# Side chains at the interface of a minibinder and a phage protein

Our target is a phage protein, with this sequence: MRIKKMLSQHRRDFQAIYQCEHCEFEEKSSGYDDSFFHKNVIPKMVCKSCGLSAAQDYTPRETKYDDSVTI

We start from this 93-residue minibinder: SKEEQRLLNALLKFYKVHMRIVRGFRLKLERMLKEGYSKKELEKLKKEFNKDMLKIKEMAAGASAKELAIIIKKMERMGRRFMRKLEEIKASQ

Here is the predicted structure of the unmutated complex.
């Protein structure tokens, strides 16, 4: 699964449409805009339709705020 | 796989607990700023909180689901410690 479209964001909390790169299944879900979530959580998200996680070509998104920026 | 799902569930729990701790600390800190407590001391504590939370995220990187359960408990203790540090500033001023 990967972020297809950011729907809203408040501070680091966001809502997005995630899309499976293998079968194009889409799901609205939340996320957290830090490097850990983009690097470690998203690529492990399993598609409910096909059961696959991110491909090896997955590149994490850049954060809106550097990780050192407070709260 | 079931193993991958357990890890994902543990990571999502980690972030649920993380967000609860961050929001609780931020709300109390912002209230104390509004009430006129020392901006210098509160900003110093805020930087320390962010630094310690980054260390917890570093430990969580590459952690198993079992290790994440331990890290979540460490994060909860850290959160309580910082809430106590806010009370100490309040009591001193």
């Amino acid at each position: 699964m990967r972020i297809k479209k950011m729907l809203s964001q408040h501070r680091r909390d966001f809502q997005a449409i995630y899309q499976c790169e293998h079968c194009e299944f889409e799901e609205k879900s939340s996320g957290y805009d830090d490097s850990f979530f983009h690097k470690n959580v998203i690529p492990k998200m399993v598609c409910k339709s096909c059961g696959l996680s991110a491909a090896q070509d997955y590149t994490p998104r850049e954060t809106k705020y550097d990780d050192s920026v407070t709260i | 796989s079931k193993e991958e799902q357990r890890l994902l569930n543990a990571l999502l729990k980690f972030y649920k607990v993380h967000m609860r701790i961050v929001r609780g600390f931020r709300l109390k800190l912002e209230r104390m700023l509004k009430e006129g407590y020392s901006k210098k001391e509160l900003e110093k504590l805020k930087k320390e909180f962010n630094k310690d939370m980054l260390k917890i995220k570093e430990m969580a990187a590459g952690a198993s689901a079992k290790e994440l359960a331990i890290i979540i408990k460490k994060m909860e203790r850290m959160g309580r410690r910082f809430m106590r540090k806010l009370e100490e500033i309040k009591a001193s001023q």

Every structure and every effect on binding described here comes from computation, not from measurement.

## Helix 1 and the target's aromatic patch

Our first candidate carries the binder mutation Tyr15→Leu, and it is expected to be a stronger binder than the starting design. The tyrosine, on helix 1, lies against the target's Tyr32, Phe36, Phe37 and Val41, and hydrogen bonds to Asp34. Leucine keeps only Tyr32 and Phe37. Why would less contact help? Possibly the ring is too bulky to sit comfortably among the target's own rings. This candidate becomes the parent, the design we mutate and compare against.

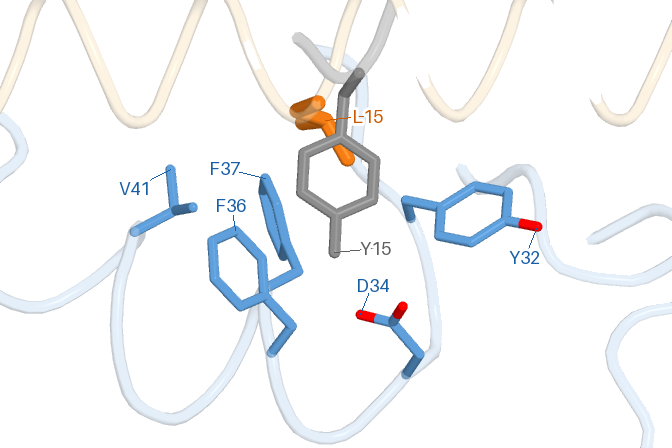
Tyr15→Leu, with the old side chain in gray, the new one in orange, and target residues Tyr32, Asp34, Phe36, Phe37 and Val41 in blue. The close-ups each come from a single predicted structure, whose polar contacts are dashed; the text follows the consensus of the predictions, so the two can differ.

Two turns along the helix, Arg23→Tyr is predicted to destabilize the complex. Arginine forms a salt bridge with the target's Asp13. Tyrosine offers that aspartate a hydrogen bond and leans on the target's Tyr32, but this apparently does not repay the loss of a positive charge. We keep the arginine.

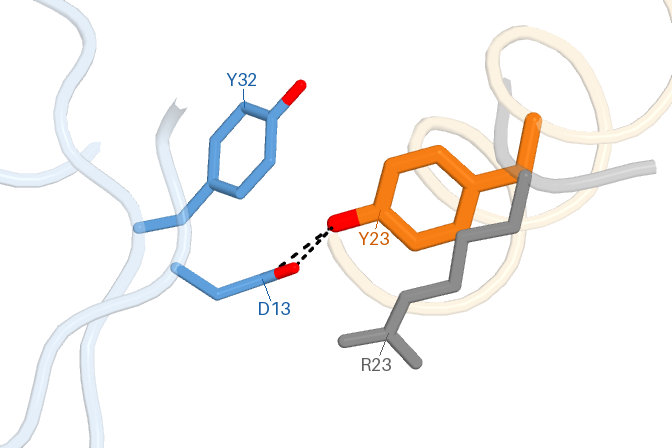
Arg23→Tyr beside the target's Asp13 and Tyr32.

With Leu8→Tyr, near the start of helix 1, predicted binding is about the same. Leucine touches the target's Lys44, and tyrosine reaches Met45 as well. The wider reach brings no clear benefit, so the parent stands.

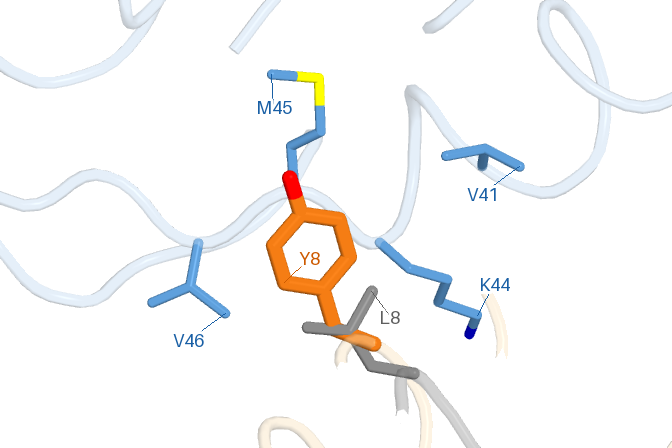
Leu8→Tyr with target residues Val41, Lys44, Met45 and Val46.

## The charges around the target's Arg11

The Glu30→Leu candidate is expected to be a weaker binder. Glutamate, far along helix 1, makes a salt bridge with Arg11 in a target loop, whereas leucine finds no lasting partner. Contacts also shift around the target's tail, from Ser68 to Ile71, but the lost charge pair is the simplest explanation. Glu30 stays.

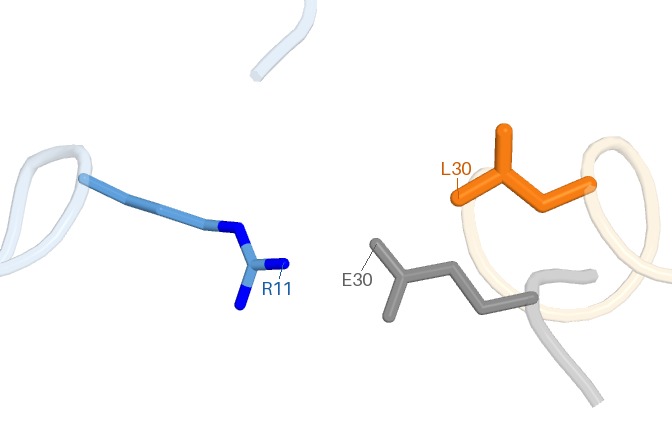
Glu30→Leu and the target's Arg11.

One turn back, Arg26→Glu is predicted to destabilize the complex severely. That may surprise you, because the binder's arginine sits near the target's Arg11, positive beside positive, and glutamate turns that pairing into a salt bridge. But arginine also rests on the target's Ile71, while glutamate touches Thr70 instead, and the binder's Val22 and Phe25 lose their hold on the tail. Other tail contacts form, so these changes do not readily explain so large a penalty. We stay with the parent.

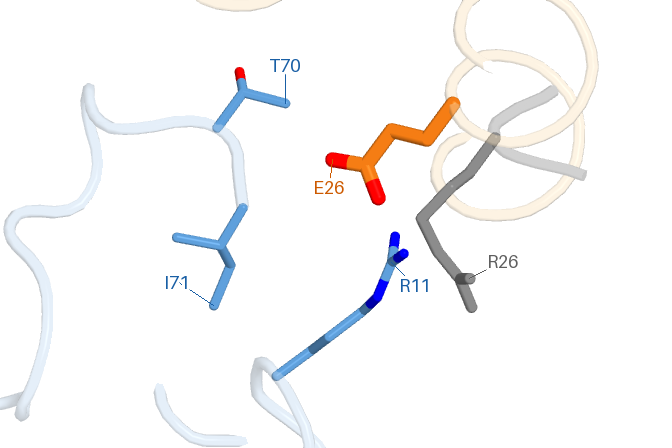
Arg26→Glu among the target's Arg11, Thr70 and Ile71.

## Facing the target's Tyr32 and Phe36

In the middle of helix 1, His18→Phe gives what we expect to be a weaker binder. Both rings lie against the target's Tyr32. Phenylalanine also reaches the target's Thr70, which the binder's Met53 ceases to touch. Perhaps a larger, wholly nonpolar ring fits this partly polar spot less well, and we leave it behind.

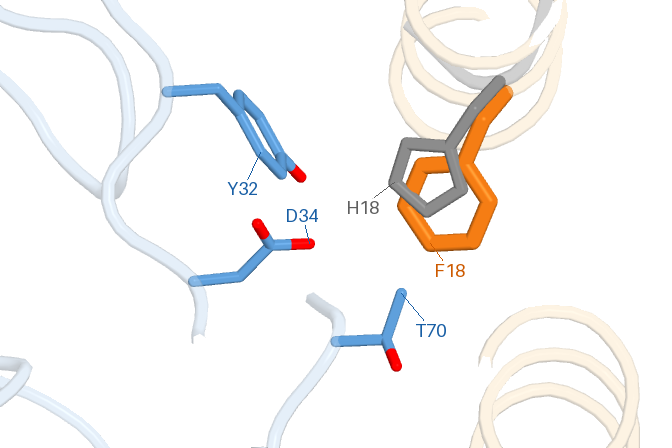
His18→Phe with the target's Tyr32, Asp34 and Thr70.

Over on helix 2, Ala60→Val is predicted to destabilize the complex greatly. Alanine sets its methyl group against the target's Phe36. With valine, the binder cannot be placed reliably, so we have no new contacts to inspect. A plausible reading is that there is no room for a branched side chain, and we keep alanine.

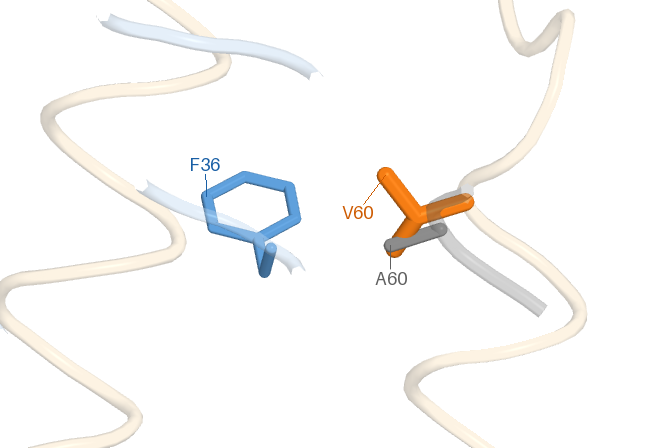
Ala60→Val next to the target's Phe36.

Back on helix 1, the Leu11→Gln candidate is expected to be a weaker binder. Leucine nestles against Phe36, Asn40 and Lys44, all helical residues of the target. Glutamine still meets the first two and hydrogen bonds to Lys44. Among the shifts elsewhere, the binder's Ala60 loses Phe36, and its Lys57 comes near the like charge of the target's Arg12. This site seems to value nonpolar surface over an added hydrogen bond, so leucine remains.

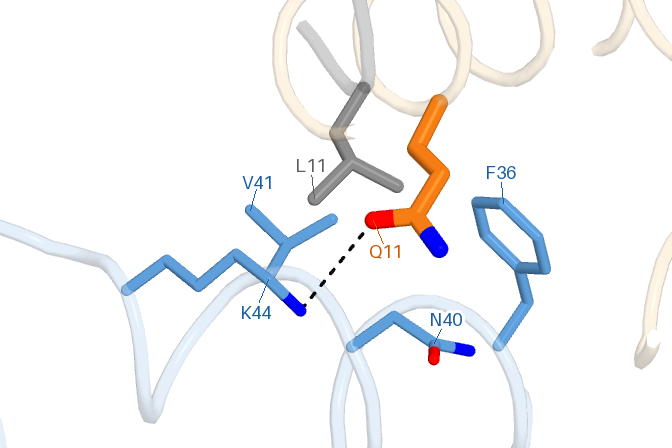
Leu11→Gln facing target residues Phe36, Asn40, Val41 and Lys44.

Now we return to position 15 with Leu15→Val, which is predicted to stabilize the complex substantially. Leucine touches the target's Tyr32 and Phe37, whereas valine sits against Phe36 and Phe37. Nearby, the binder's Leu8 gains the target's Met45, and its Leu11 gains Val41. From tyrosine to leucine to valine, each step down in size helps, which suggests that a compact side chain lets helix 1 settle better onto the target. This is our new parent.

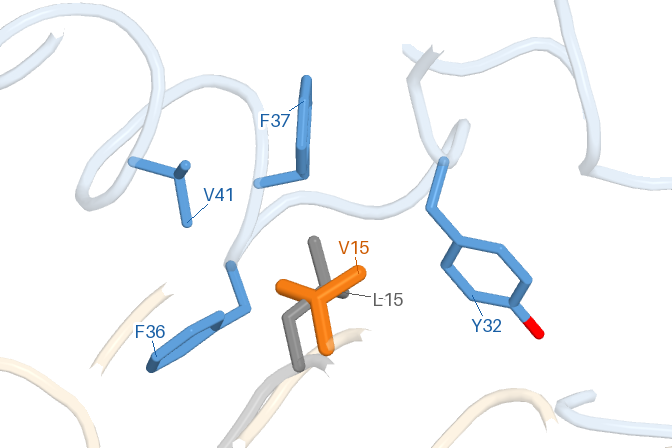
Leu15→Val with the target's Tyr32, Phe36, Phe37 and Val41.

On this parent, His18→Asn leaves the predicted stability essentially unchanged. Histidine rests on the target's Tyr32, while asparagine only grazes Tyr32 and Asp34. Set beside the phenylalanine result, this suggests that modest size or polarity matters more here than having a ring. We carry histidine forward.

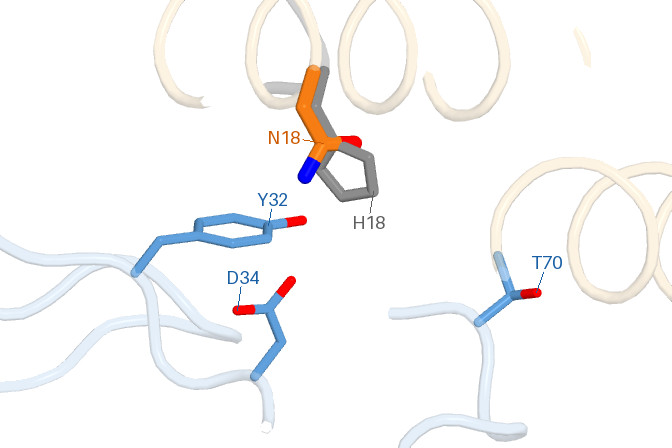
His18→Asn near the target's Tyr32, Asp34 and Thr70.

## Around the target's Asp13 and Arg11

Next door, the Met19→Arg candidate is expected to be a stronger binder. Methionine lies along the target's Tyr32. Arginine preserves that contact and adds a salt bridge to the target's Asp13, while the binder's Met53 regains the target's Thr70. Arginine probably suits the site because it does two jobs: its long side chain covers the aromatic ring, and its charged tip meets the carboxylate. We adopt this candidate as the parent.

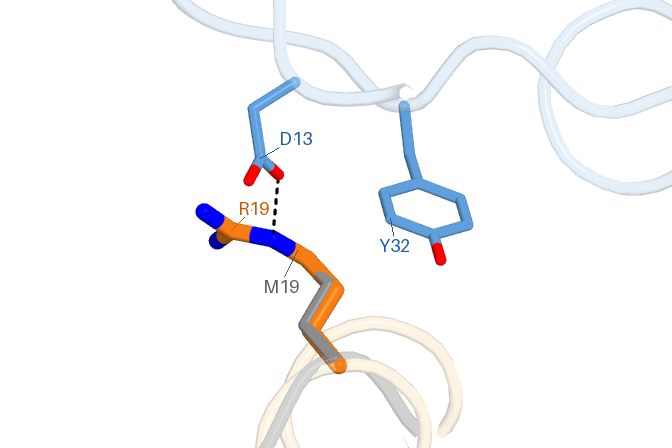
Met19→Arg beside the target's Asp13 and Tyr32.

What about Arg26→Asp? Predicted binding hardly moves, and we retain arginine. Like glutamate earlier, aspartate pairs with the target's Arg11 and trades Ile71 for Thr70, and again the binder's Val22 and Phe25 let go of the tail. Such similar contacts cannot explain such different outcomes. Both the side chain's length and the parent differ, so we cannot say that this position simply rejects negative charge.

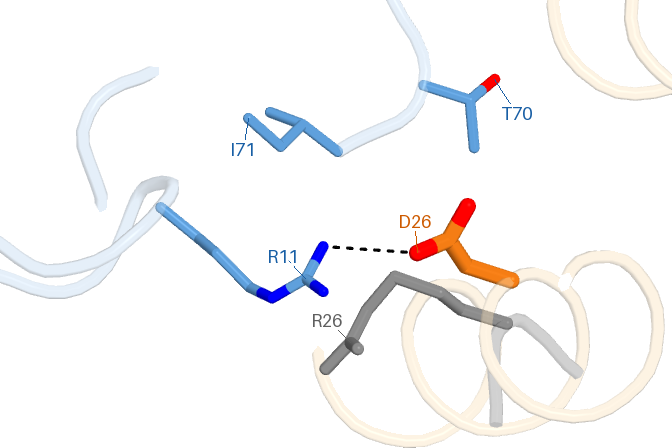
Arg26→Asp among the target's Arg11, Thr70 and Ile71.

## The rim and the surface beyond it

Phe14→Trp, on helix 1, is predicted to destabilize the complex. Either ring touches the target's Phe36, but with tryptophan present, the binder's Val15 loses its own contact with that residue. The larger ring may be spoiling its neighbor's fit. We keep phenylalanine.

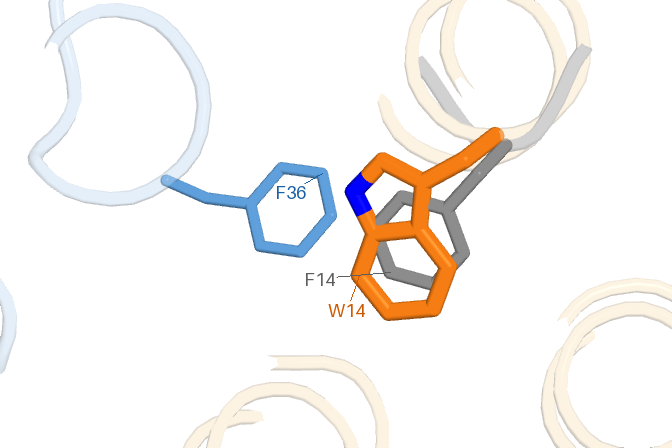
Phe14→Trp and the target's Phe36.

Near the binder's amino terminus, Glu4→Ala is expected to bind about as well as the parent. Neither side chain has a consistent partner on the target. The binder's Leu8 and Leu11 slip away from the target's Lys44 and Asn40, respectively, at no evident cost. The mutation is not carried forward.

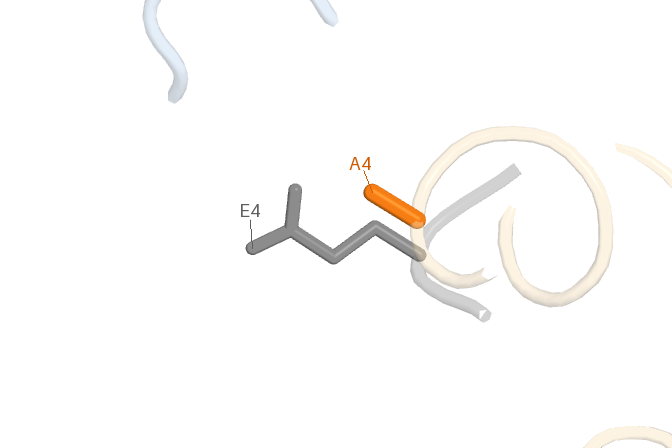
Glu4→Ala on the binder, with no target residue close enough to show.

On helix 3, Glu67→Gln is predicted to neither stabilize nor destabilize the complex. The position makes no stable contact with the target before or after, which is probably why removing its charge matters so little. The parent stands.

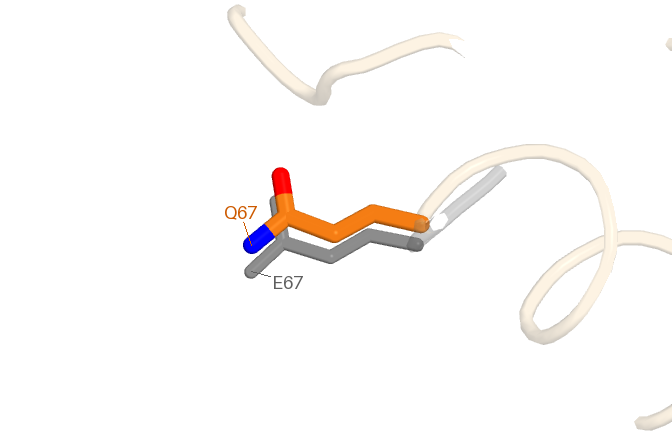
Glu67→Gln, with no target residue near enough to be drawn.

Gly24→Lys also makes no appreciable difference to predicted binding. Lysine generally favors a helix more than glycine does, but at this spot in helix 1 neither engages the target, and the other contacts hold still. Glycine stays.

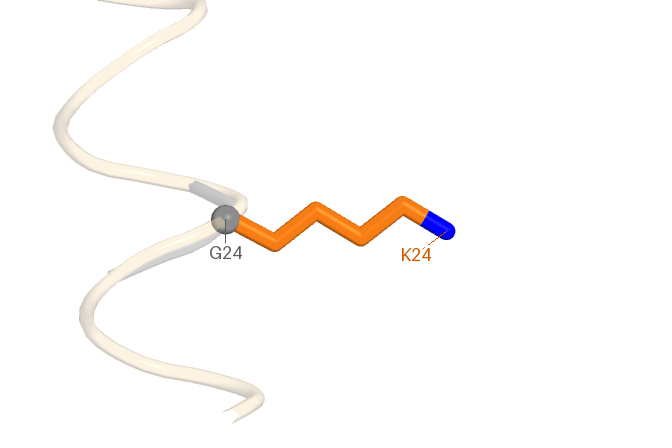
Gly24→Lys, with no target residue in close range.

## The target's tail and its helical face

The Asn50→Tyr candidate is expected to bind much as the parent does. From helix 2, asparagine touches the target's Thr70 and hydrogen bonds to the backbone of Thr70 and Ile71. Tyrosine stays against Thr70 but gives up those bonds. Some other contacts disappear too, while the binder's Lys46 picks up the target's Thr70 and its Lys57 picks up Phe36. Gains and losses may roughly cancel, and we keep asparagine.

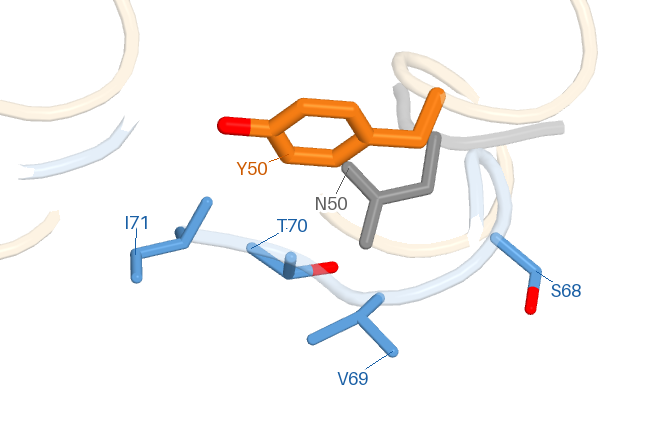
Asn50→Tyr along the target's Ser68, Val69, Thr70 and Ile71.

With Leu12→Trp on helix 1, the complex is predicted to be about as stable as before. Leucine only brushes the target's Val41, whereas tryptophan makes fuller contact with both Phe37 and Val41. Meanwhile the binder's Val15 loses the target's Phe36, and its Leu11 loses Asn40. The large ring seems to gain at its neighbors' expense, and we do not adopt it.

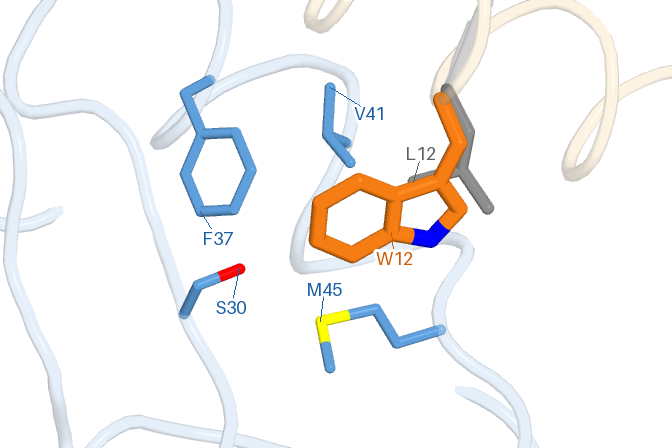
Leu12→Trp with target residues Ser30, Phe37, Val41 and Met45.

Asn50→Leu comes out level with the parent in predicted binding. Leucine's side chain cannot make asparagine's hydrogen bonds to the target's Thr70 and Ile71, and it rests on Ser68 instead. As with tyrosine, the binder's Lys46 and Lys57 gain contacts while others fade. We can infer that those hydrogen bonds are dispensable, perhaps because the target's tail can settle in more than one way. The parent is unchanged.

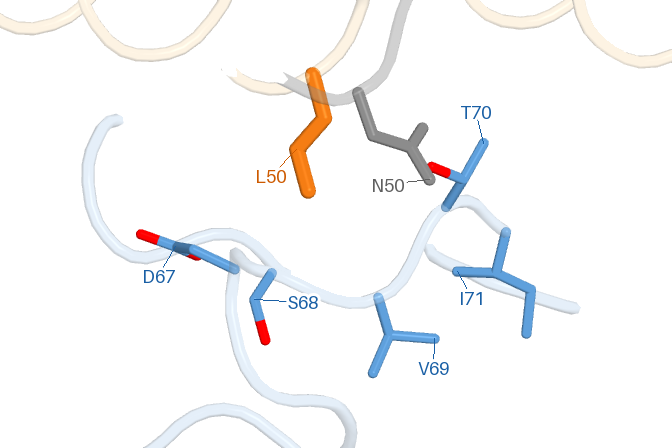
Asn50→Leu along the target's Asp67, Ser68, Val69, Thr70 and Ile71.

## The interface as a whole

Our best design is the starting sequence with Tyr15→Val + Met19→Arg, the valine arriving by way of leucine. It is expected to be a much stronger binder than the start, and its interface is modelled with confidence.

Here is its sequence: SKEEQRLLNALLKFVKVHRRIVRGFRLKLERMLKEGYSKKELEKLKKEFNKDMLKIKEMAAGASAKELAIIIKKMERMGRRFMRKLEEIKASQ

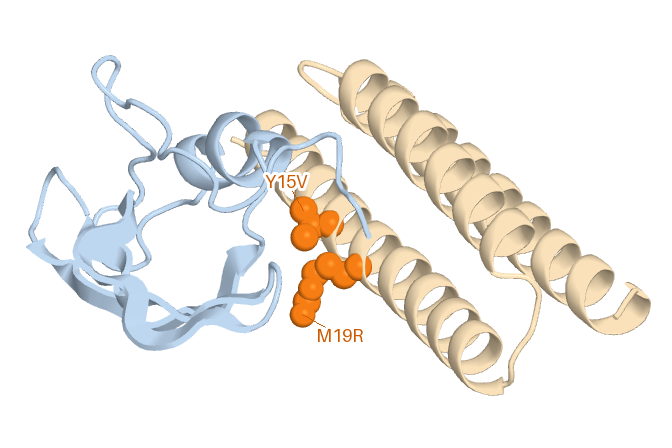
The whole final complex, with the target in pale blue, the binder in pale orange, and the side chains from Tyr15→Val + Met19→Arg as orange spheres.

So what does this target want? Around its Phe36 and Phe37, the predictions favor nonpolar side chains of the proper size: on the binder, a compact valine at 15, leucine at 11, phenylalanine at 14 and a small alanine at 60. They disfavor extra bulk at 14, 15 and especially 60, and a polar glutamine at 11.

Around the target's charged loop, they favor complementary charges, with binder arginines at 19 and 23 toward Asp13 and glutamate at 30 toward Arg11. At binder position 26, arginine does as well as aspartate despite the nearby like charge, and glutamate is the substitution to be wary of. Beside the target's Tyr32, position 18 does better with a modest polar side chain than with phenylalanine.

Binder positions 4, 8, 12, 24, 50 and 67 tolerate the mutations tried but gain nothing from them. Added contact alone, then, is a poor guide. The predictions favor a snug nonpolar fit on the aromatic patch, and salt bridges that leave the surrounding packing intact.